A tryptophan, set in a loop near a tyrosine, is the landmark of this site on the target, a Rieske domain-containing protein from Chloroflexota. The binder is a nanobody. Every structure and binding outcome here is computed, and none is measured.

Target sequence: MPEAPEGYIKVGDMKRLRIKKCVSVSDGSQSIAVFYSDGQLYAFSNLCPHSGYALETGSIKDGLLTCAWHQARFDVADGTCPDGFTDDIDTYDVIRIDDEVWVNPEPR

Starting nanobody: QVQLVESGGGLVQPGGSLRLSCVASGFTFSPGLKVIFGWFRQAPGKEREGLSLIEYDDGGKTSYSDSVKGRFTISRDNAKNTVYLQMNSLKPEDTAVYYCVASFLYDDVVSAYWGQGTQVTVSS

Predicted starting complex, target first:
Amino acid sequence: MPEAPEGYIKVGDMKRLRIKKCVSVSDGSQSIAVFYSDGQLYAFSNLCPHSGYALETGSIKDGLLTCAWHQARFDVADGTCPDGFTDDIDTYDVIRIDDEVWVNPEPR
Amino acid sequence: QVQLVESGGGLVQPGGSLRLSCVASGFTFSPGLKVIFGWFRQAPGKEREGLSLIEYDDGGKTSYSDSVKGRFTISRDNAKNTVYLQMNSLKPEDTAVYYCVASFLYDDVVSAYWGQGTQVTVSS
Repeated sequence: MPEAPEGYIKVGDMKRLRIKKCVSVSDGSQSIAVFYSDGQLYAFSNLCPHSGYALETGSIKDGLLTCAWHQARFDVADGTCPDGFTDDIDTYDVIRIDDEVWVNPEPR
Repeated sequence: QVQLVESGGGLVQPGGSLRLSCVASGFTFSPGLKVIFGWFRQAPGKEREGLSLIEYDDGGKTSYSDSVKGRFTISRDNAKNTVYLQMNSLKPEDTAVYYCVASFLYDDVVSAYWGQGTQVTVSS
């Protein structure tokens, strides 16, 4: 089996992500939310900088991740808040190896 | 481990009311822990939708989505570790599975826990 790149942590498998749409993982110092949307995988900080609420409860539509608390929105490509409503969030490299999903805990 | 159990769903006629309950267990409040409870719903074939959130402590600030503001009221009883959603003036489009969610923030690490859901059906 192909091995994950060094330093990556396992998120789960594609079956779980396809059903749940989002799964979060922690490296002990942060929480990372991994979304599956429109055939694509995305990874962001799970902490909304405005509310402190878990972004894994949010939704992705039209290239924007929306926080459930106060509707802060973040560009899925780079984590920037296009409205200037709050701080930008970190994004992370996420990869699929066969049916397994892995994330680099070092932000982009 | 944190567990959330919803109850109070059922069948109701348009214009009717229901009160949902969510009992939380498996956590202890401590200084520096921020807890926010919320209600979400998901109808068949639709994206899940956030409805209302309430802070566990510090004044119990609340938030509502525009789709339910004025009709639904979130409240809590911290002594019972219970969060409520009072749903009034129910419409057929409120038909969905309703989920209780808790978000825990400590030392900049956030975790979310979901209940199993309770079905609400609004039909004549």

Numbering runs sequentially along each chain and follows no antibody scheme. At the start, nanobody Ile36 and Leu53 rest against those two target aromatics, Trp69 and Tyr53, while the CDR3 loop reaches across target residues including Ser29, Leu47 and Glu56. Each step mutates the current lead, the best nanobody so far.

## Step 1: A112K

Would the A112K variant be a stronger or a weaker candidate for binding the target?

Prediction: Much weaker, it seems. Ala112, in CDR3, lies against target Glu56. Lysine might be expected to pair with that acid, yet the variant has no reliable placement on the target, suggesting too little room for a long side chain. Alanine stays.

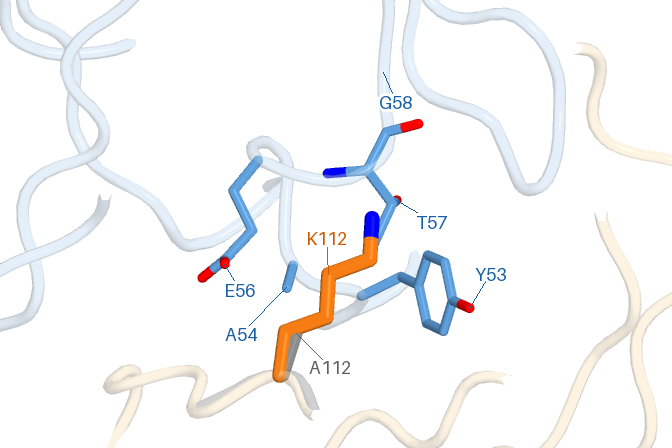
A112K laid onto the earlier pose near target Glu56 and Thr57, with the old side chain gray, the new one orange and target residues blue. The close-ups each come from a single predicted structure, whose polar contacts are dashed; some don't hold up in repeat predictions, and the text doesn't count them.

## Step 2: S111K

Does the nanobody bind the target better with S111K?

Prediction: Yes, better, and this variant becomes the current lead. Ser111 in CDR3 has no lasting contact, whereas lysine forms a hydrogen bond with Ser24 on a target strand. Its length probably carries a donor across a gap that serine cannot span.

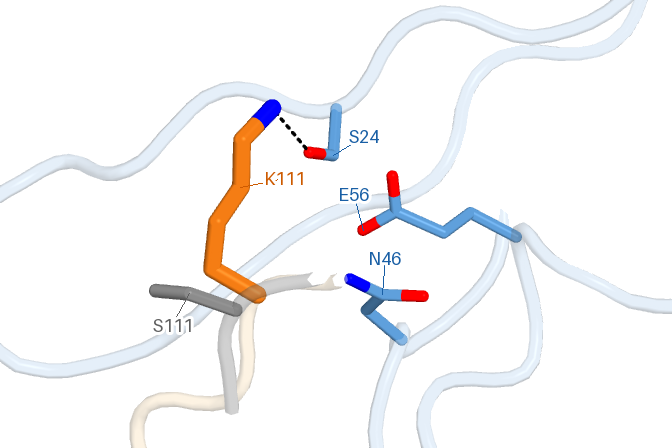
S111K with target Ser24, Asn46 and Glu56.

## Step 3: G59D

If G59D were made, would you call the result a stronger or weaker binder?

Prediction: Neither; it is comparable, and the current lead stands. Neither glycine nor aspartate at this CDR2 position steadily touches the target. Elsewhere, nanobody Phe40 and Val101 leave target Trp69, while nanobody Phe40 and Ser103 meet target Thr57 and Tyr53, respectively, apparently an even trade.

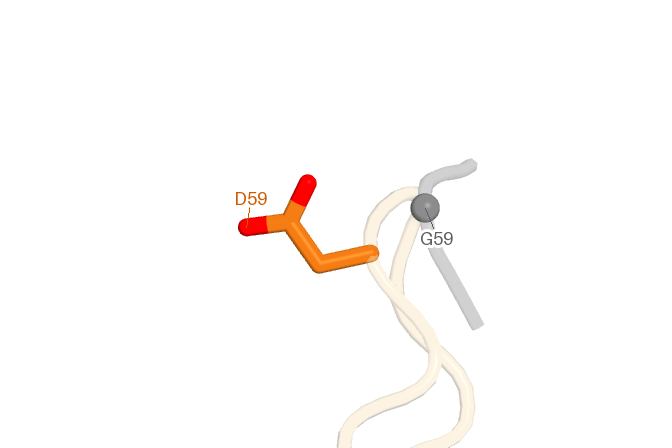
G59D, with no target residue close enough to draw.

## Step 4: V110Y

Would one anticipate the V110Y variant to bind less well than the current lead?

Prediction: Yes, far weaker binding is anticipated. Val110 in CDR3 nestles among target Asn46, Leu47 and Ala54, and its backbone hydrogen-bonds to target Ser31 and Asn46. With tyrosine, no convincing complex emerges. The ring probably overfills this spot and displaces the backbone, so valine stays.

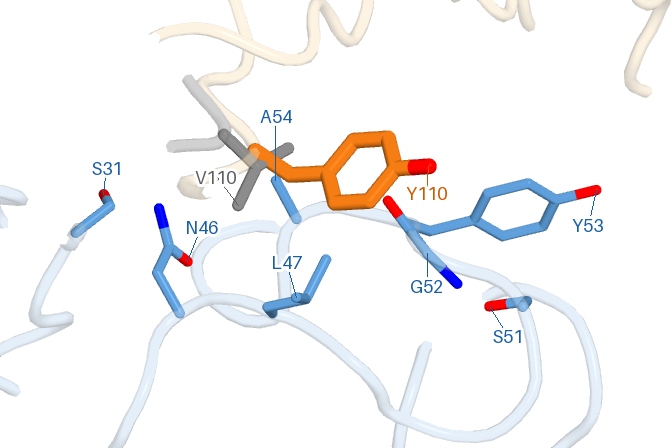
V110Y laid onto the earlier pose, with target Ser31, Asn46, Leu47 and Ala54.

## Step 5: V109E

Would V109E make a stronger or a weaker candidate?

Prediction: Far weaker, it seems, and the mutation is dropped. Val109 in CDR3 leans on target loop residues Ser29 and Gln30. Glutamate leaves the binding mode uncertain, perhaps because its charge would be partly buried without a positive partner.

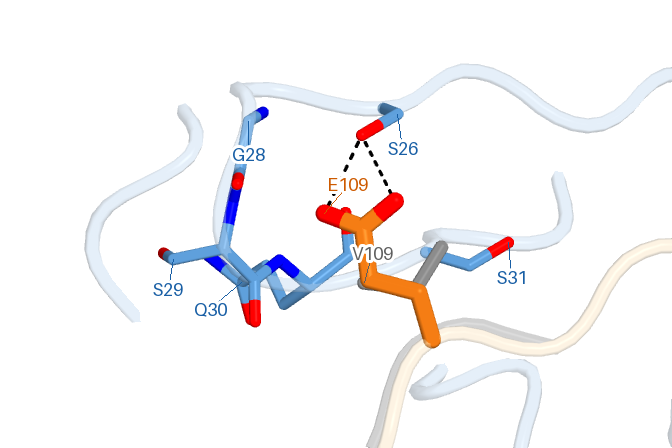
V109E with target Ser29, Gln30 and Ser31.

## Step 6: S103D

Does the nanobody bind better with S103D?

Prediction: No, much worse. Ser103 in CDR3 hydrogen-bonds to the backbone of target Ala54, and the aspartate variant cannot be placed with confidence. A carboxylate cannot donate a hydrogen bond as a hydroxyl can, and is costly to strip of water; either could explain the loss. Serine stays.

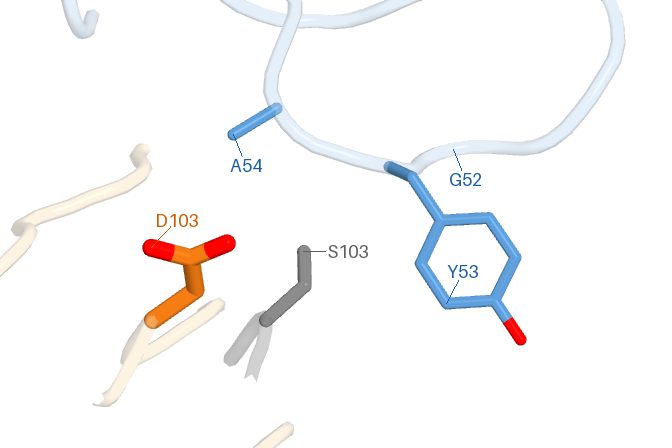
S103D with target Gly52, Tyr53 and Ala54.

## Step 7: S103F and V110L

With S103F and V110L together, would you call the result a stronger or weaker binder?

Prediction: Much weaker, so neither is kept. Nanobody Ser103 and Val110 both meet target Ala54, and enlarging both leaves no dependable pose. Crowding is plausible, though the effect cannot be assigned to either mutation alone.

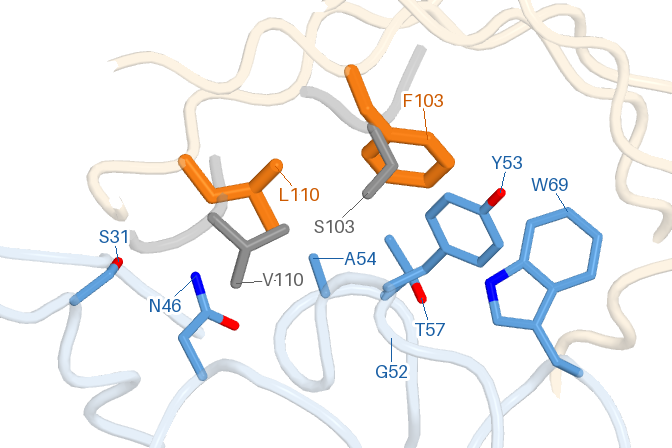
S103F and V110L with target Asn46, Tyr53, Ala54 and Trp69.

## Step 8: K111Y

Would one anticipate K111Y to bind less well than the current lead?

Prediction: Yes, weaker binding is anticipated, and lysine stays. Tyrosine gives up the hydrogen bond to target Ser24 and instead touches and hydrogen-bonds to target Ser26. Among other shifts, the backbone of nanobody Val110 loses its bond to target Asn46. The new contacts apparently do not repay the losses.

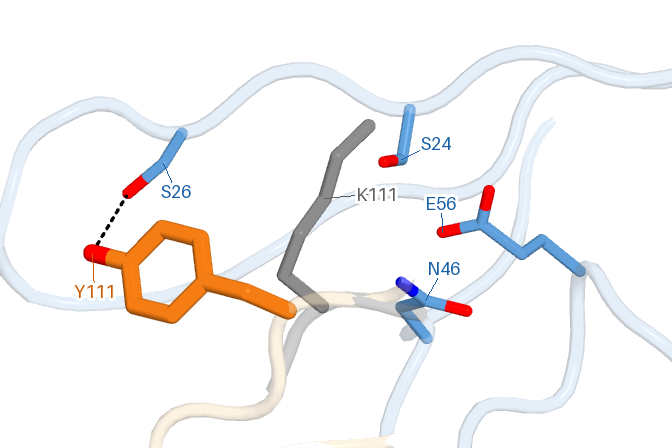
K111Y with target Ser24, Ser26, Asn46 and Glu56.

## Step 9: D108W and A112H

Would a variant carrying D108W and A112H be a stronger or a weaker candidate?

Prediction: Far weaker, it seems, and both are set aside. In CDR3, Asp108 only grazes target Ser29, Gln30, Ser31 and Leu47, while Ala112 sits against target Glu56 and bonds to it through its own backbone. The variant has no credible placement. Bulk at position 112 would echo A112K, but the tryptophan may also contribute.

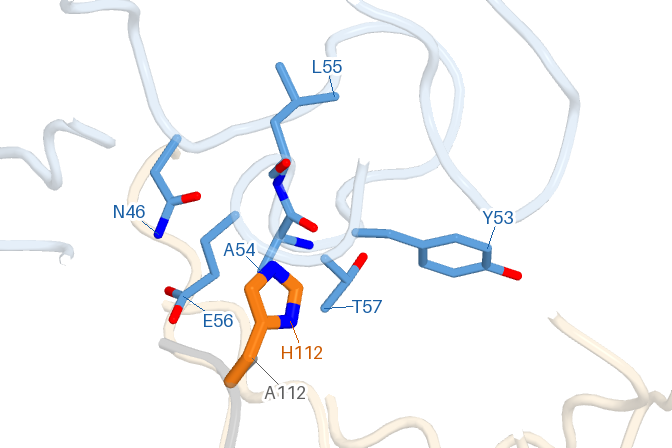
A112H laid onto the earlier pose, with target Ala54, Leu55, Glu56 and Thr57.

## Step 10: A112S

Does the nanobody bind better with A112S?

Prediction: No, much worse, so alanine stays. Serine adds only a hydroxyl, yet the close fit against target Glu56 gives way to an uncertain pose. The position may need a side chain that is nonpolar as well as small, although the contacts do not explain so large a drop.

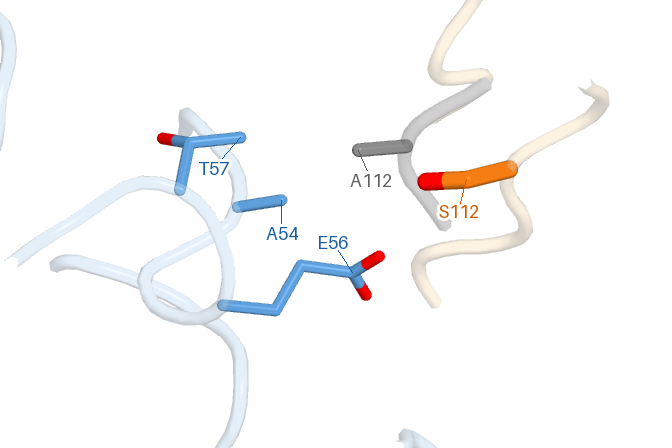
A112S with target Ala54, Glu56 and Thr57.

## Step 11: L53S and S103Y

If L53S and S103Y were made, would the result be a stronger or weaker binder?

Prediction: Neither; it is comparable, and the current lead stands. The pose, however, is different. In the lead, CDR2 Leu53 touches target Tyr53 and Trp69, and nanobody Ser103 bonds to target Ala54. In the variant, nanobody Ser53 meets target Pro5 and Glu6, and nanobody Tyr103 lies along target Glu3, Ala4 and Pro5, both hydrogen-bonding to the target backbone. This move to the N-terminal stretch is no evidence that the original site accepts either mutation.

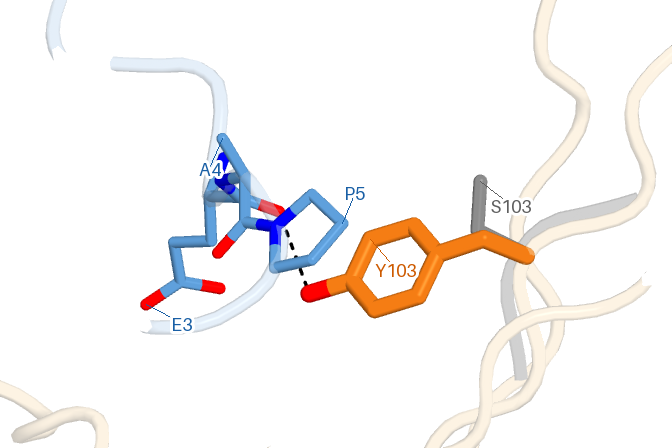
S103Y with target Glu3, Ala4 and Pro5, the old binder laid onto the new pose.

## Step 12: K111T

Would one anticipate K111T to bind less well than the current lead?

Prediction: Yes, weaker binding is anticipated. Threonine loses the bond to target Ser24 and finds no steady replacement, and nanobody Val110 again loses its backbone bond to target Asn46. Like the original serine, threonine is probably too short. Lysine is retained.

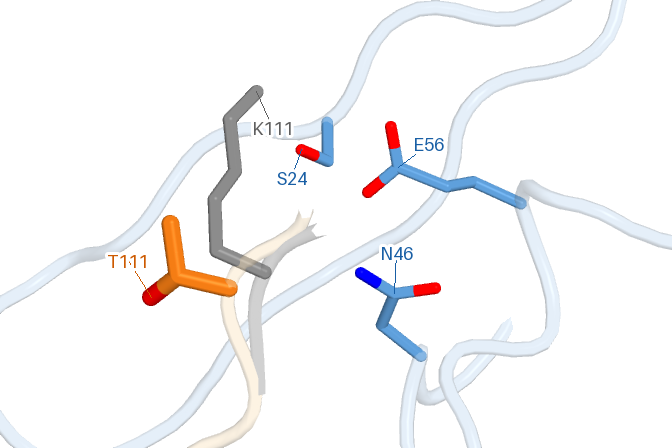
K111T with target Ser24, Asn46 and Glu56.

## Step 13: D107P

Would the D107P variant be a stronger or a weaker candidate?

Prediction: Much weaker, it seems, and it is dropped. Asp107 in CDR3 merely brushes target Ser29, so lost contact hardly explains why the variant lacks a reliable pose. Proline restricts the backbone and removes an amide hydrogen, which may distort the loop.

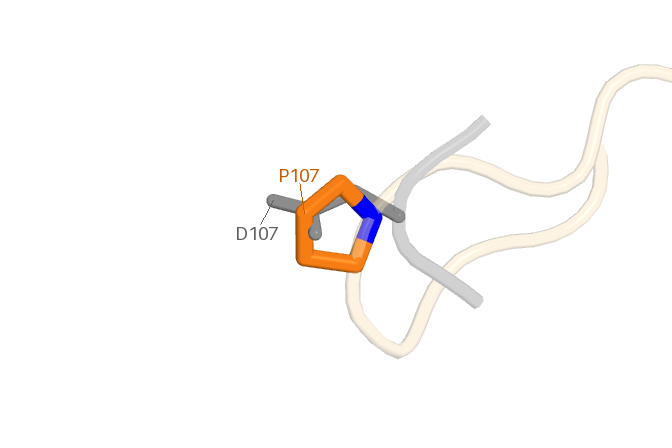
D107P, with no target residue near enough to show.

## Step 14: K34T

Does the nanobody bind better with K34T?

Prediction: No, about the same, and lysine stays. Lys34 in CDR1 hydrogen-bonds to the backbone of target Ser51, while threonine makes no persistent contact. That bond may be dispensable, or offset by shifts that bring nanobody Ser63 onto target Trp69 and nanobody Ser103 onto target Tyr53.

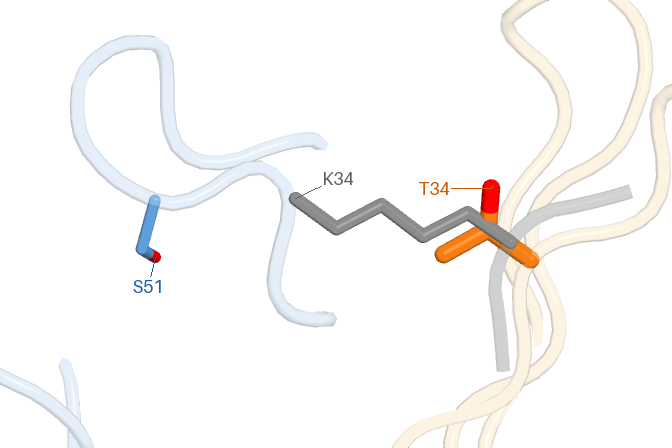
K34T with target Ser51.

## Step 15: D108P and V109T

With D108P and V109T, would you call the result a stronger or weaker binder?

Prediction: Far weaker, and neither is carried forward. Nanobody Asp108 skims the target, and Val109 beside it rests on target Ser29 and Gln30; after mutation, no trustworthy pose remains. Proline may bend CDR3, or threonine may be too polar for valine's place, but this pair cannot separate the two.

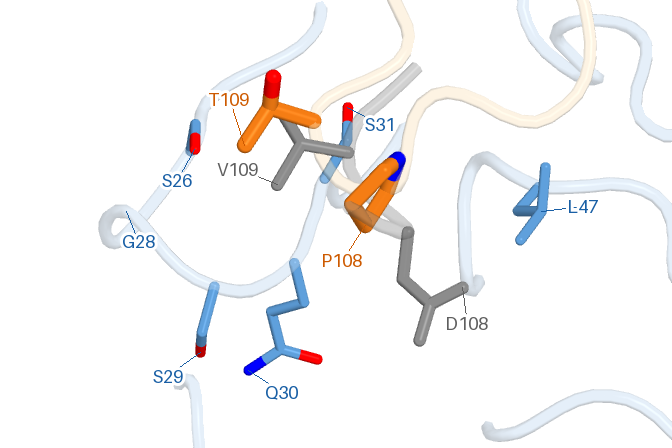
D108P and V109T with target Ser29, Gln30, Ser31 and Leu47.

## Step 16: D108R and K111D

Would one anticipate the variant with D108R and K111D to bind less well than the current lead?

Prediction: Yes, weaker binding is anticipated, and both are dropped. Nanobody Arg108 only grazes target Leu47, and Asp111 loses the lysine's bond to target Ser24. That loss fits the other replacements of Lys111, though arginine may share responsibility.

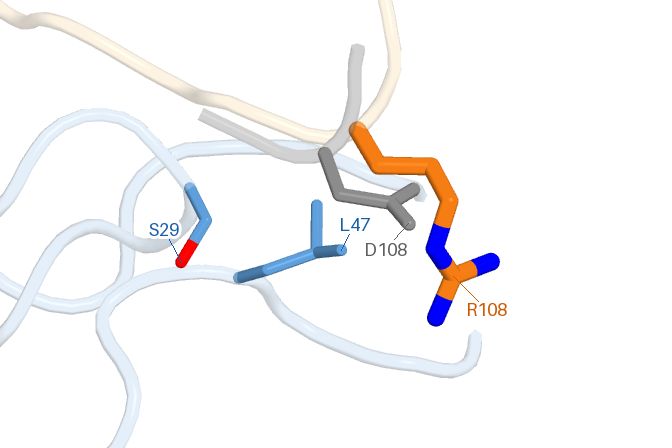
D108R with target Ser29 and Leu47.

## Step 17: G59D and V109I

Would G59D with V109I make a stronger or a weaker candidate?

Prediction: Stronger, it seems, and both enter the current lead. Nanobody Asp59 has no steady contact, while Ile109 keeps valine's target partners, Ser29 and Gln30. G59D alone is neutral and produces the same shifts elsewhere, which points to V109I, at least in this pairing. Its extra carbon may fit more snugly against the target loop without adding polarity.

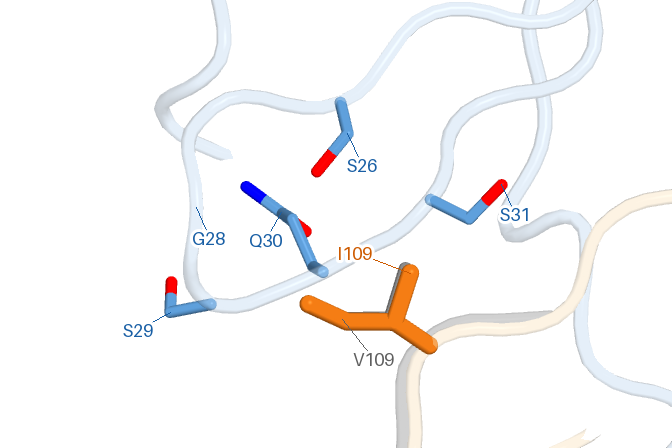
V109I with target Ser29, Gln30 and Ser31.

## Step 18: I36G

Does the nanobody bind better with I36G?

Prediction: Yes, better, and the mutation is kept. Ile36 in CDR1 presses on target Tyr53 and Trp69, which glycine hardly reaches. Nanobody Leu53 also leaves target Tyr53, but nanobody Lys34 and Glu55 now meet that ring, and nanobody Ser103 meets target Trp69. Removing the branched side chain may let the two aromatics settle among these other partners.

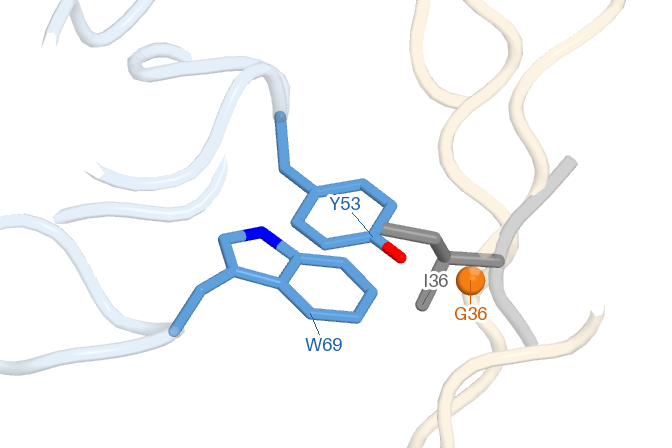
I36G with target Tyr53 and Trp69.

## What the target wants

The best design overall carries I36G, G59D, V109I and S111K. It is predicted to bind far better than the start, with moderate confidence in the modelled interface.

Final nanobody: QVQLVESGGGLVQPGGSLRLSCVASGFTFSPGLKVGFGWFRQAPGKEREGLSLIEYDDDGKTSYSDSVKGRFTISRDNAKNTVYLQMNSLKPEDTAVYYCVASFLYDDIVKAYWGQGTQVTVSS

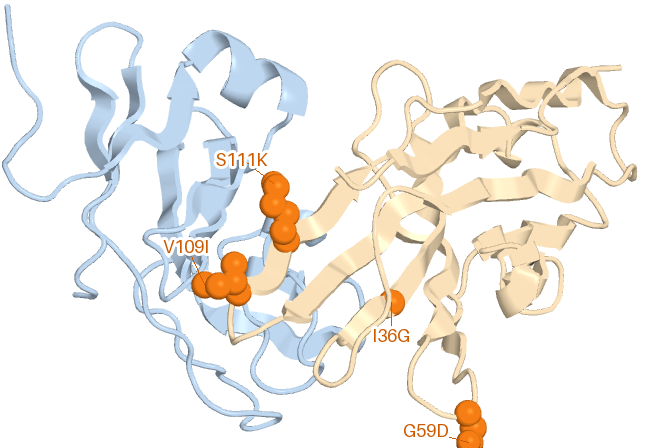
The whole final complex, with the target pale blue, the binder pale orange and side chains that differ from the start as orange spheres.

The predictions favor a closely fitted CDR3. They prefer isoleucine at 109 against target Ser29 and Gln30, and a compact valine at 110 among target Asn46, Leu47, Tyr53 and Ala54, with its backbone hydrogen bonds intact. Position 111 does best with lysine, a long donor that reaches target Ser24, position 112 with alanine against target Glu56, and position 103 with serine bonded to the backbone of target Ala54.

Around target Tyr53 and Trp69, the predictions favor leaving room with glycine at 36, while nanobody Lys34, Leu53, Glu55 and Ser103 supply the contacts. Nanobody Glu55 also bonds to target His70, Leu105 of CDR3 covers target Leu47 and Gly52, and framework Phe40 and Trp114 meet target Thr57, though no step tests these four positions.

The predictions argue against added bulk at 110, larger or more polar side chains at 112, negative charge at 103 or 109, and proline at 107. Even a residue that scarcely meets the target may help hold its neighbors in place.